# Fitting a nanobody to a GntR-type protein

The starting design is a nanobody, numbered here sequentially along its chain, that lies against a bacterial HTH GntR-type domain-containing protein.

Target: MIIELDMSSDIPIYVQLRNQIVKGIGKGELKADEKLPTVRQLAADAGVNTMTVSKAYQILKNEGFIRTDRRLGAFVADNIDMNKDFCEKLEAELELLSAEACITGMDKETFLNMCS

Starting nanobody: EVQLVESGGGLVEAGGSLRLSCVASGLTSRISVMAWFRQVPGQEREFVSHIAVRTTVIYYADSVKGRFTISRDNAKNAMYLQMNELKPDDTAVYYCAAVFEGSETLGRPSGWAFWGQGTQVTVSS

The structures and binding effects that follow are all computed; none is measured.

The binder's CDR2 runs beside the target's N-terminal strand, with I58 making backbone hydrogen bonds to target I3 and L5. Binder H50, A52, T55 and V57 gather around target D45, on a helix, while CDR3 reaches the following loop, target G47 to N49. Framework residue K65 forms a salt bridge with target D6.

Each mutant is built on and compared with the reference, the best design so far.

## 1. I58L and G102K

Problem: Rate I58L with G102K as positive, negative or null for predicted affinity.

Solution: Strongly negative, most likely. In the reference, binder I58 pairs with the target strand and G102, in CDR3, grazes target A44. The mutant has no reliable pose. Leucine suits strands less than isoleucine does, and lysine adds bulk and charge, so either could be responsible.

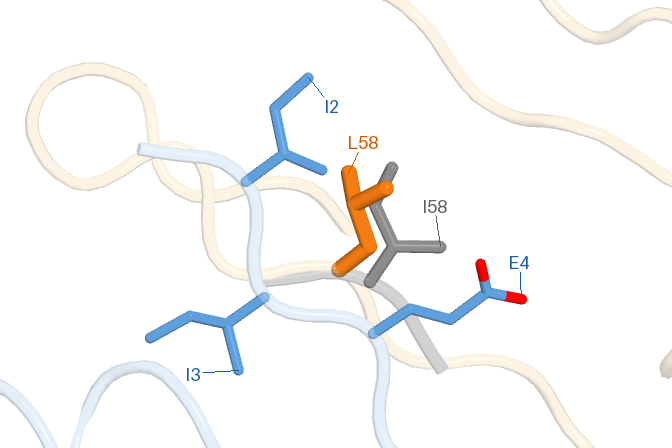
I58L beside target I2, I3 and E4, with the old side chain gray, the new one orange and target residues blue. The close-ups each come from a single predicted structure, whose polar contacts are dashed; the description keeps to bonds found in a majority of the models.

## 2. E104I

Problem: Would E104I tighten or loosen the modelled grip on the target?

Solution: Loosen it greatly, by prediction. Binder E104 rests against target V48 and N49 and hydrogen-bonds to the N49 backbone. With isoleucine, the binder cannot be placed confidently. A hydrocarbon side chain accepts no hydrogen bonds, so CDR3 may have lost a polar anchor.

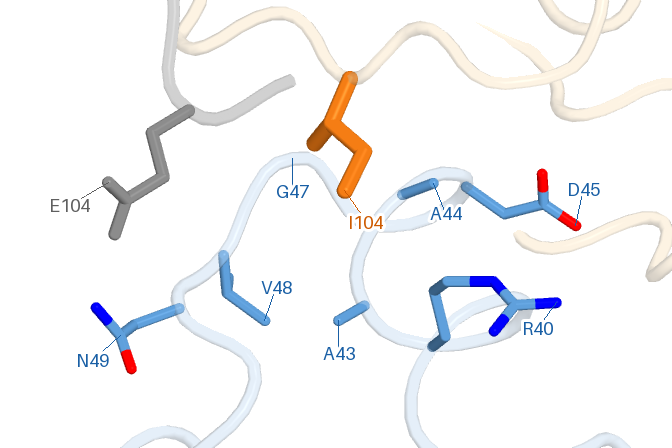
E104I, laid onto the earlier pose, near target R40, V48 and N49.

## 3. Y59V

Problem: Does Y59V undermine what the reference is predicted to do well?

Solution: No, it builds on it, with better predicted binding. In CDR2, Y59 contacts target L5 and M7, whereas valine keeps only M7. Lost contact does not explain a gain, but this compact, strand-favoring residue may steady the neighboring backbone pairing. Y59V enters the reference.

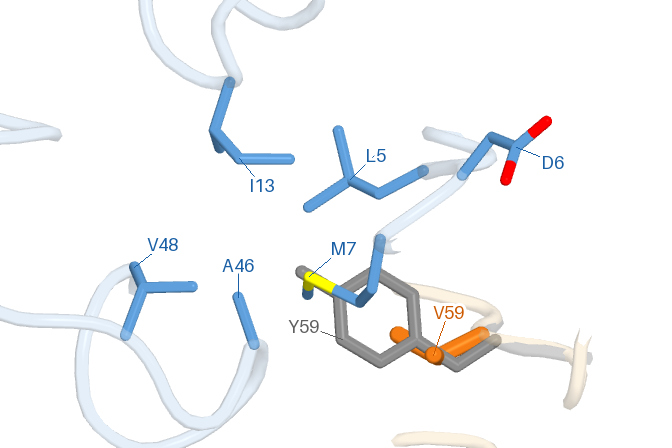
Y59V near target L5, M7 and A46.

## 4. S103N

Problem: True or false: with S103N, the binder is no longer predicted to bind as well as the reference.

Solution: False; computed binding is about the same. Serine and asparagine at this CDR3 position both merely brush target A44 and G47, which suggests a peripheral site. Elsewhere, binder I58 replaces Y60 against target E4, and binder T56 loses its backbone bond to target I3. The reference stands.

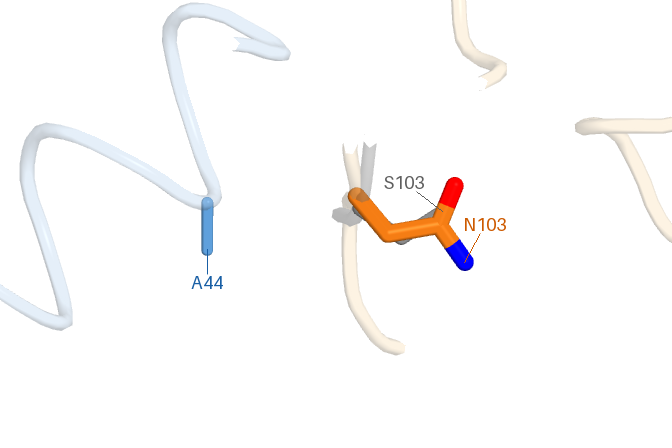
S103N near target A44.

## 5. G102F

Problem: Explain how G102F changes predicted binding.

Solution: It erodes predicted binding severely. Binder G102 only skims target A44, and phenylalanine yields no credible pose. There may be no room for a ring, or the loop may need a backbone shape that glycine adopts most easily.

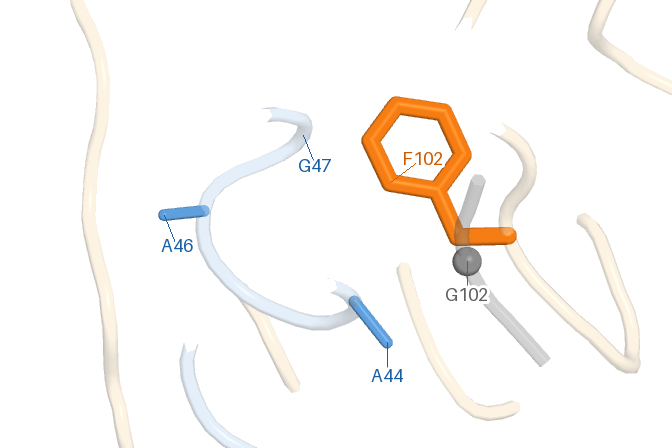
G102F near target A44, A46 and G47.

## 6. I58R and L106Q

Problem: Does the I58R, L106Q mutant enhance predicted binding?

Solution: No, it sharply reduces predicted binding. Binder R58 keeps the strand pairing and adds contact with target E4, while Q106 lies against target G47 as leucine does. Other contacts shift both ways, with binder D62 losing its hydrogen bond to target S8. Both edits make a hydrophobic side chain polar, but the contacts single out neither.

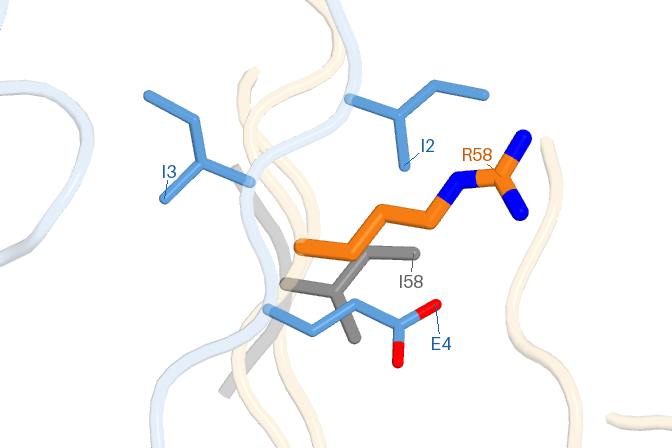
I58R beside target I2, I3 and E4.

## 7. L106F

Problem: Rate L106F as positive, negative or null for predicted affinity.

Solution: Very negative, most likely. Phenylalanine sits against target G47 just as binder L106 does, and binder V59 even gains contact with target L5. The contacts leave the drop unexplained. Perhaps leucine's shape fits this turn better than a flat ring.

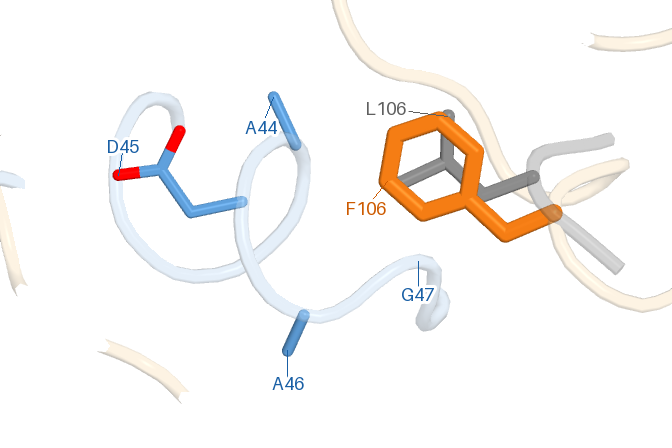
L106F near target A44, D45, A46 and G47.

## 8. V57N and G102L

Problem: Would V57N with G102L tighten or loosen the modelled grip?

Solution: The prediction is a far looser grip. Binder V57 nestles against target D45 and A46, and G102 grazes A44; the mutant's placement is uncertain. Asparagine makes a hydrophobic contact polar, while leucine replaces the glycine where phenylalanine has already fared poorly. Their effects cannot be separated here.

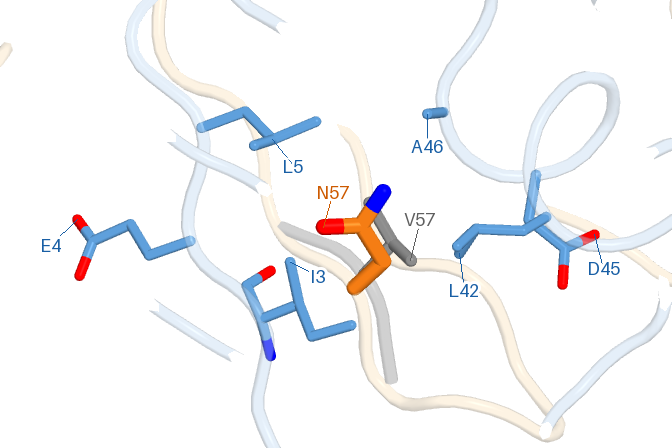
V57N, laid onto the earlier pose, among target I3, L5, L42, D45 and A46.

## 9. V59F and S103Q

Problem: Do V59F and S103Q undermine what the reference is predicted to do well?

Solution: Yes, predicted binding suffers badly. Binder V59 touches target M7 and S103 brushes A44 and G47, but no dependable pose emerges for the mutant. Restoring a ring at 59 may undo valine's advantage. However, the starting design holds a pose with tyrosine there, so glutamine cannot be cleared.

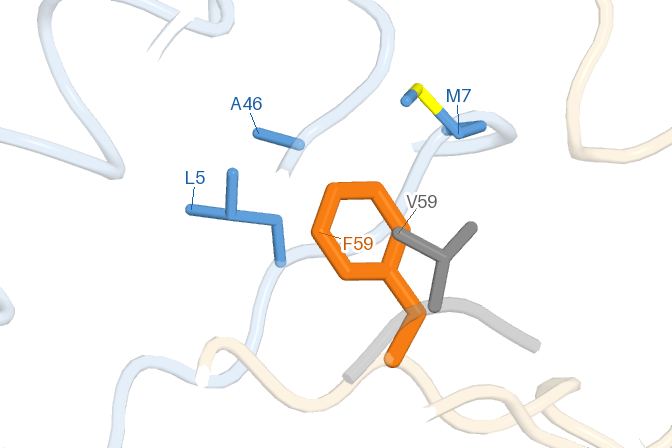
V59F near target L5, M7 and A46.

## 10. T55K and E104L

Problem: True or false: with T55K and E104L, the binder is no longer predicted to bind as well as the reference.

Solution: True; it is predicted to bind far less well, and its pose is unresolved. In the reference, binder T55 contacts target P37 and hydrogen-bonds to D45, while E104 hydrogen-bonds to target N49. Leucine, like isoleucine earlier, cannot replace that glutamate's bonding. This might be enough, leaving lysine's effect unknown.

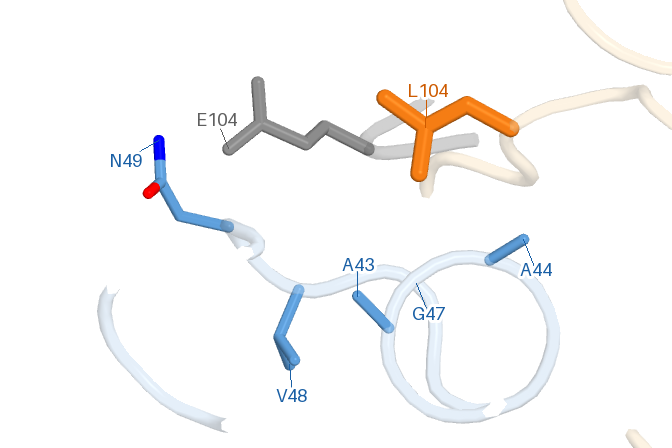
E104L, laid onto the earlier pose, near target G47, V48 and N49.

## 11. T55L and S103R

Problem: Explain briefly how T55L with S103R changes predicted binding.

Solution: The pair boosts predicted binding. Binder L55 gives up threonine's contacts with target P37 and D45 to settle against hydrophobic I2. Binder R54 now touches target Q41 and forms a salt bridge with D45, while R103 only grazes G47. The CDR2 rearrangement plausibly helps, though neither edit is tested alone. Both join the reference.

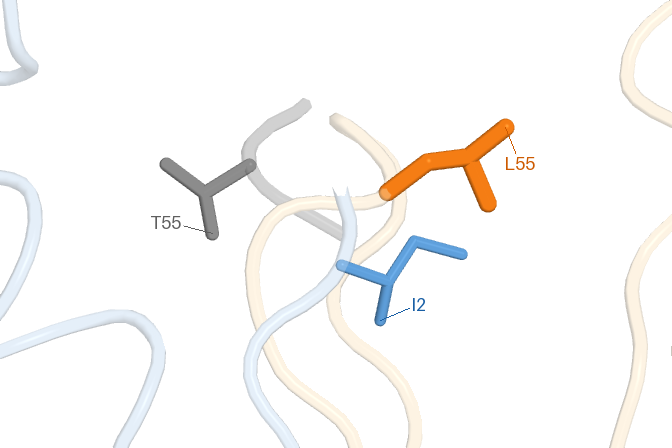
T55L beside target I2, with the old binder laid onto the new pose.

## 12. A52V and L106D

Problem: Does the A52V, L106D mutant enhance predicted binding?

Solution: No, predicted binding falls steeply. Binder A52 lies against target D45 and L106 against G47, and the mutant finds no convincing pose. Valine may crowd the helix, or aspartate may be repelled by backbone carbonyls at its end.

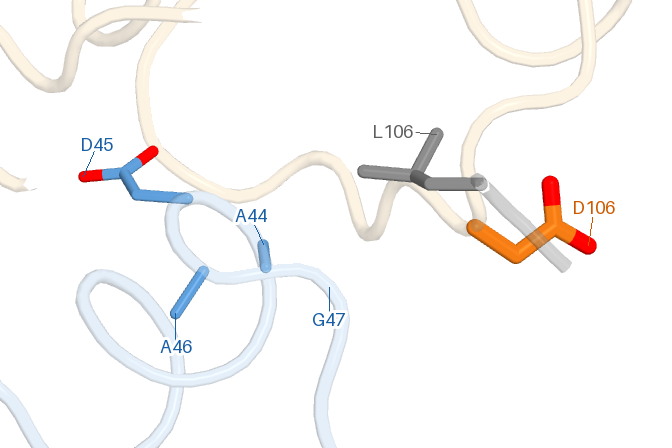
L106D near target A44, D45, A46 and G47.

## 13. T56V and G102H

Problem: Rate T56V with G102H as positive, negative or null for predicted affinity.

Solution: Heavily negative, most likely, with no trustworthy pose. In the reference, binder T56 bonds to target D45 and, through its backbone, to I3. Valine lacks threonine's hydroxyl, but histidine also puts a ring where G102 skims target A44, so the hydroxyl's value remains open.

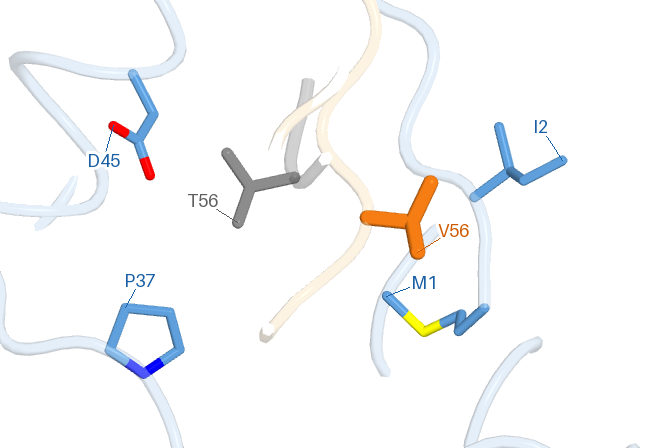
T56V near target M1, I2, P37 and D45.

## 14. G102S and L106F

Problem: Would G102S with L106F tighten or loosen the modelled grip?

Solution: Loosen it considerably, in the model. Binder S102 adds a hydrogen bond to the target A44 backbone, but F106 trades target G47 for M7, and binder E104 loses its bond to the N49 backbone. Since L106F fares poorly alone, serine need not be the cause, though its new bond brings no rescue.

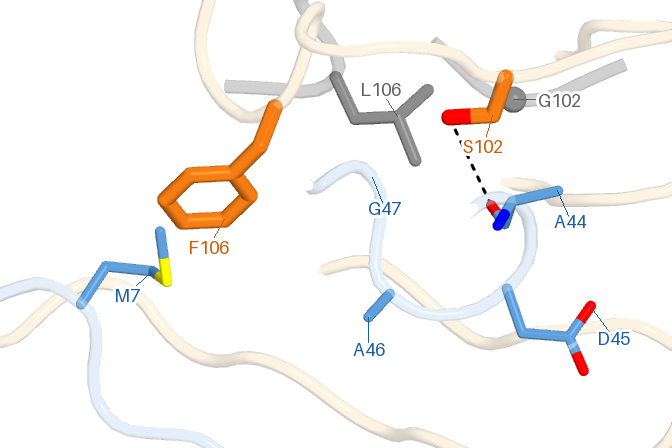
L106F and G102S near target M7, A44 and G47.

## 15. V57I and V59L

Problem: Do V57I and V59L undermine what the reference is predicted to do well?

Solution: Yes, they greatly weaken predicted binding. Binder I57 adds target L42 to valine's contacts with L5, D45 and A46, and L59 reaches L5 as well as M7. Yet binder R54 loses its Q41 contact and D45 salt bridge. The extra bulk may shift CDR2, so more packing need not mean a better fit.

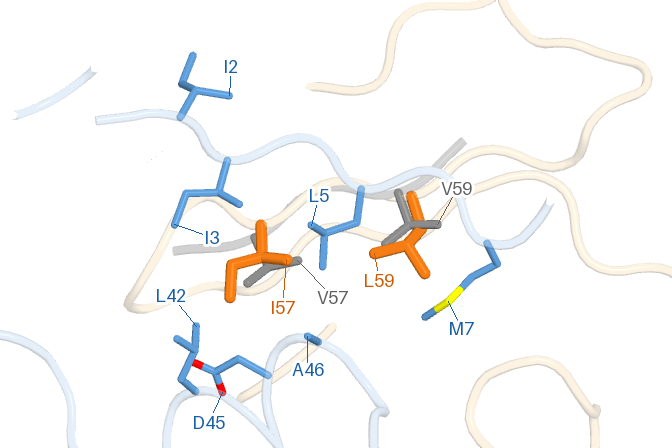
V57I and V59L among target L5, M7, L42, D45 and A46.

## 16. T56N and G107R

Problem: True or false: with T56N and G107R, the binder is no longer predicted to bind as well as the reference.

Solution: False; it is predicted to bind better. Binder N56 drops threonine's bond to target D45, keeps the I3 pairing, touches I2 and bonds to the M1 backbone. In CDR3, G107 makes no lasting contact, whereas arginine lies against target M7 and bonds to the A46 and G47 backbone. Arginine's donors suit exposed carbonyls near a helix end, but either edit could supply the gain. Both are carried forward.

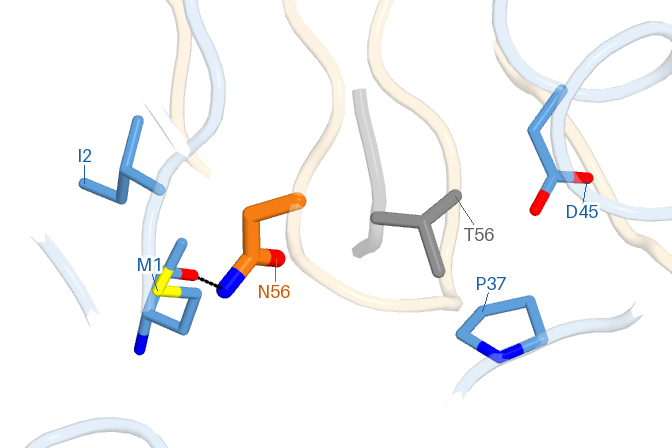
T56N near target M1, I2, P37 and D45.

## 17. G102L

Problem: Explain how G102L changes predicted binding.

Solution: It erodes predicted binding drastically. Glycine's light touch on target A44 gives way to an uncertain pose. As with phenylalanine, a single bulky replacement is enough, suggesting that CDR3 needs smallness or flexibility here.

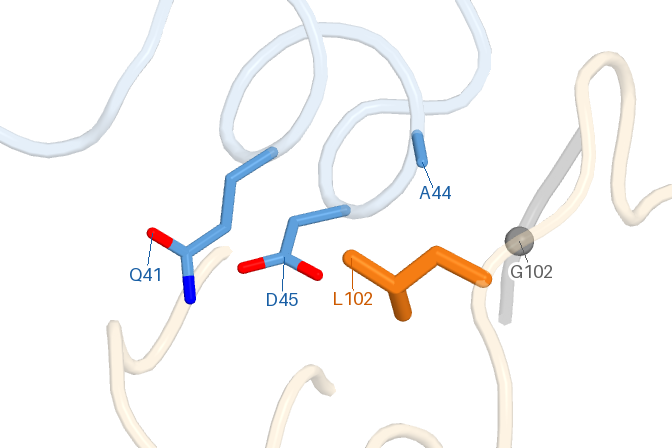
G102L near target Q41, A44 and D45.

## What this target wants from a binder

The best design is the mutant from problem 16, carrying T55L, T56N, Y59V, S103R and G107R. It is predicted to bind far better than the start, with a confidently modelled interface.

Final nanobody: EVQLVESGGGLVEAGGSLRLSCVASGLTSRISVMAWFRQVPGQEREFVSHIAVRLNVIVYADSVKGRFTISRDNAKNAMYLQMNELKPDDTAVYYCAAVFEGRETLRRPSGWAFWGQGTQVTVSS

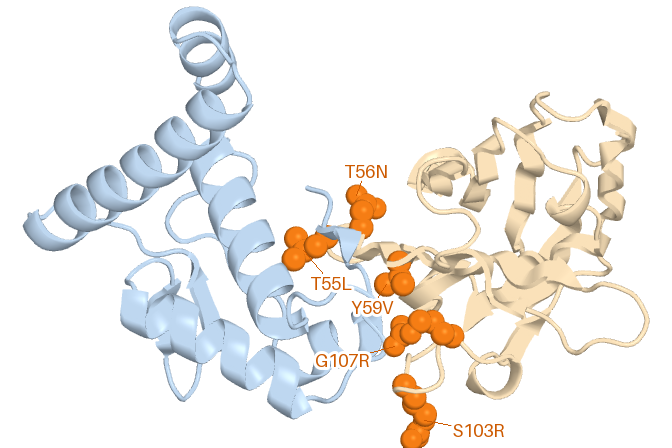
The final complex, with the target pale blue, the binder pale orange and the changed side chains as orange spheres.

The predictions favor a CDR2 that pairs with the target's N-terminal strand through the backbones of binder L55, N56 and I58. Hydrophobic L55 covers target M1, I3 and P37, while polar N56 reaches the M1 backbone. Compact binder side chains appear to suit the adjoining surface: A52 and V57 against the helix, and V59 against target M7.

Around this core, the modelled salt bridges join binder R54 to target D45, E101 to R40, and K65 to D6. In CDR3, the predictions favor glycine at 102, glutamate at 104 to bond with target N49, and leucine at 106 against G47. Arginine at 107 offers hydrogen bonds to the target backbone, though its benefit is seen only alongside T56N.

The predictions argue most directly against bulk at binder position 102, a hydrophobic residue at 104 and phenylalanine at 106. They also disfavor enlarging 57 and 59 together, even when that adds contact.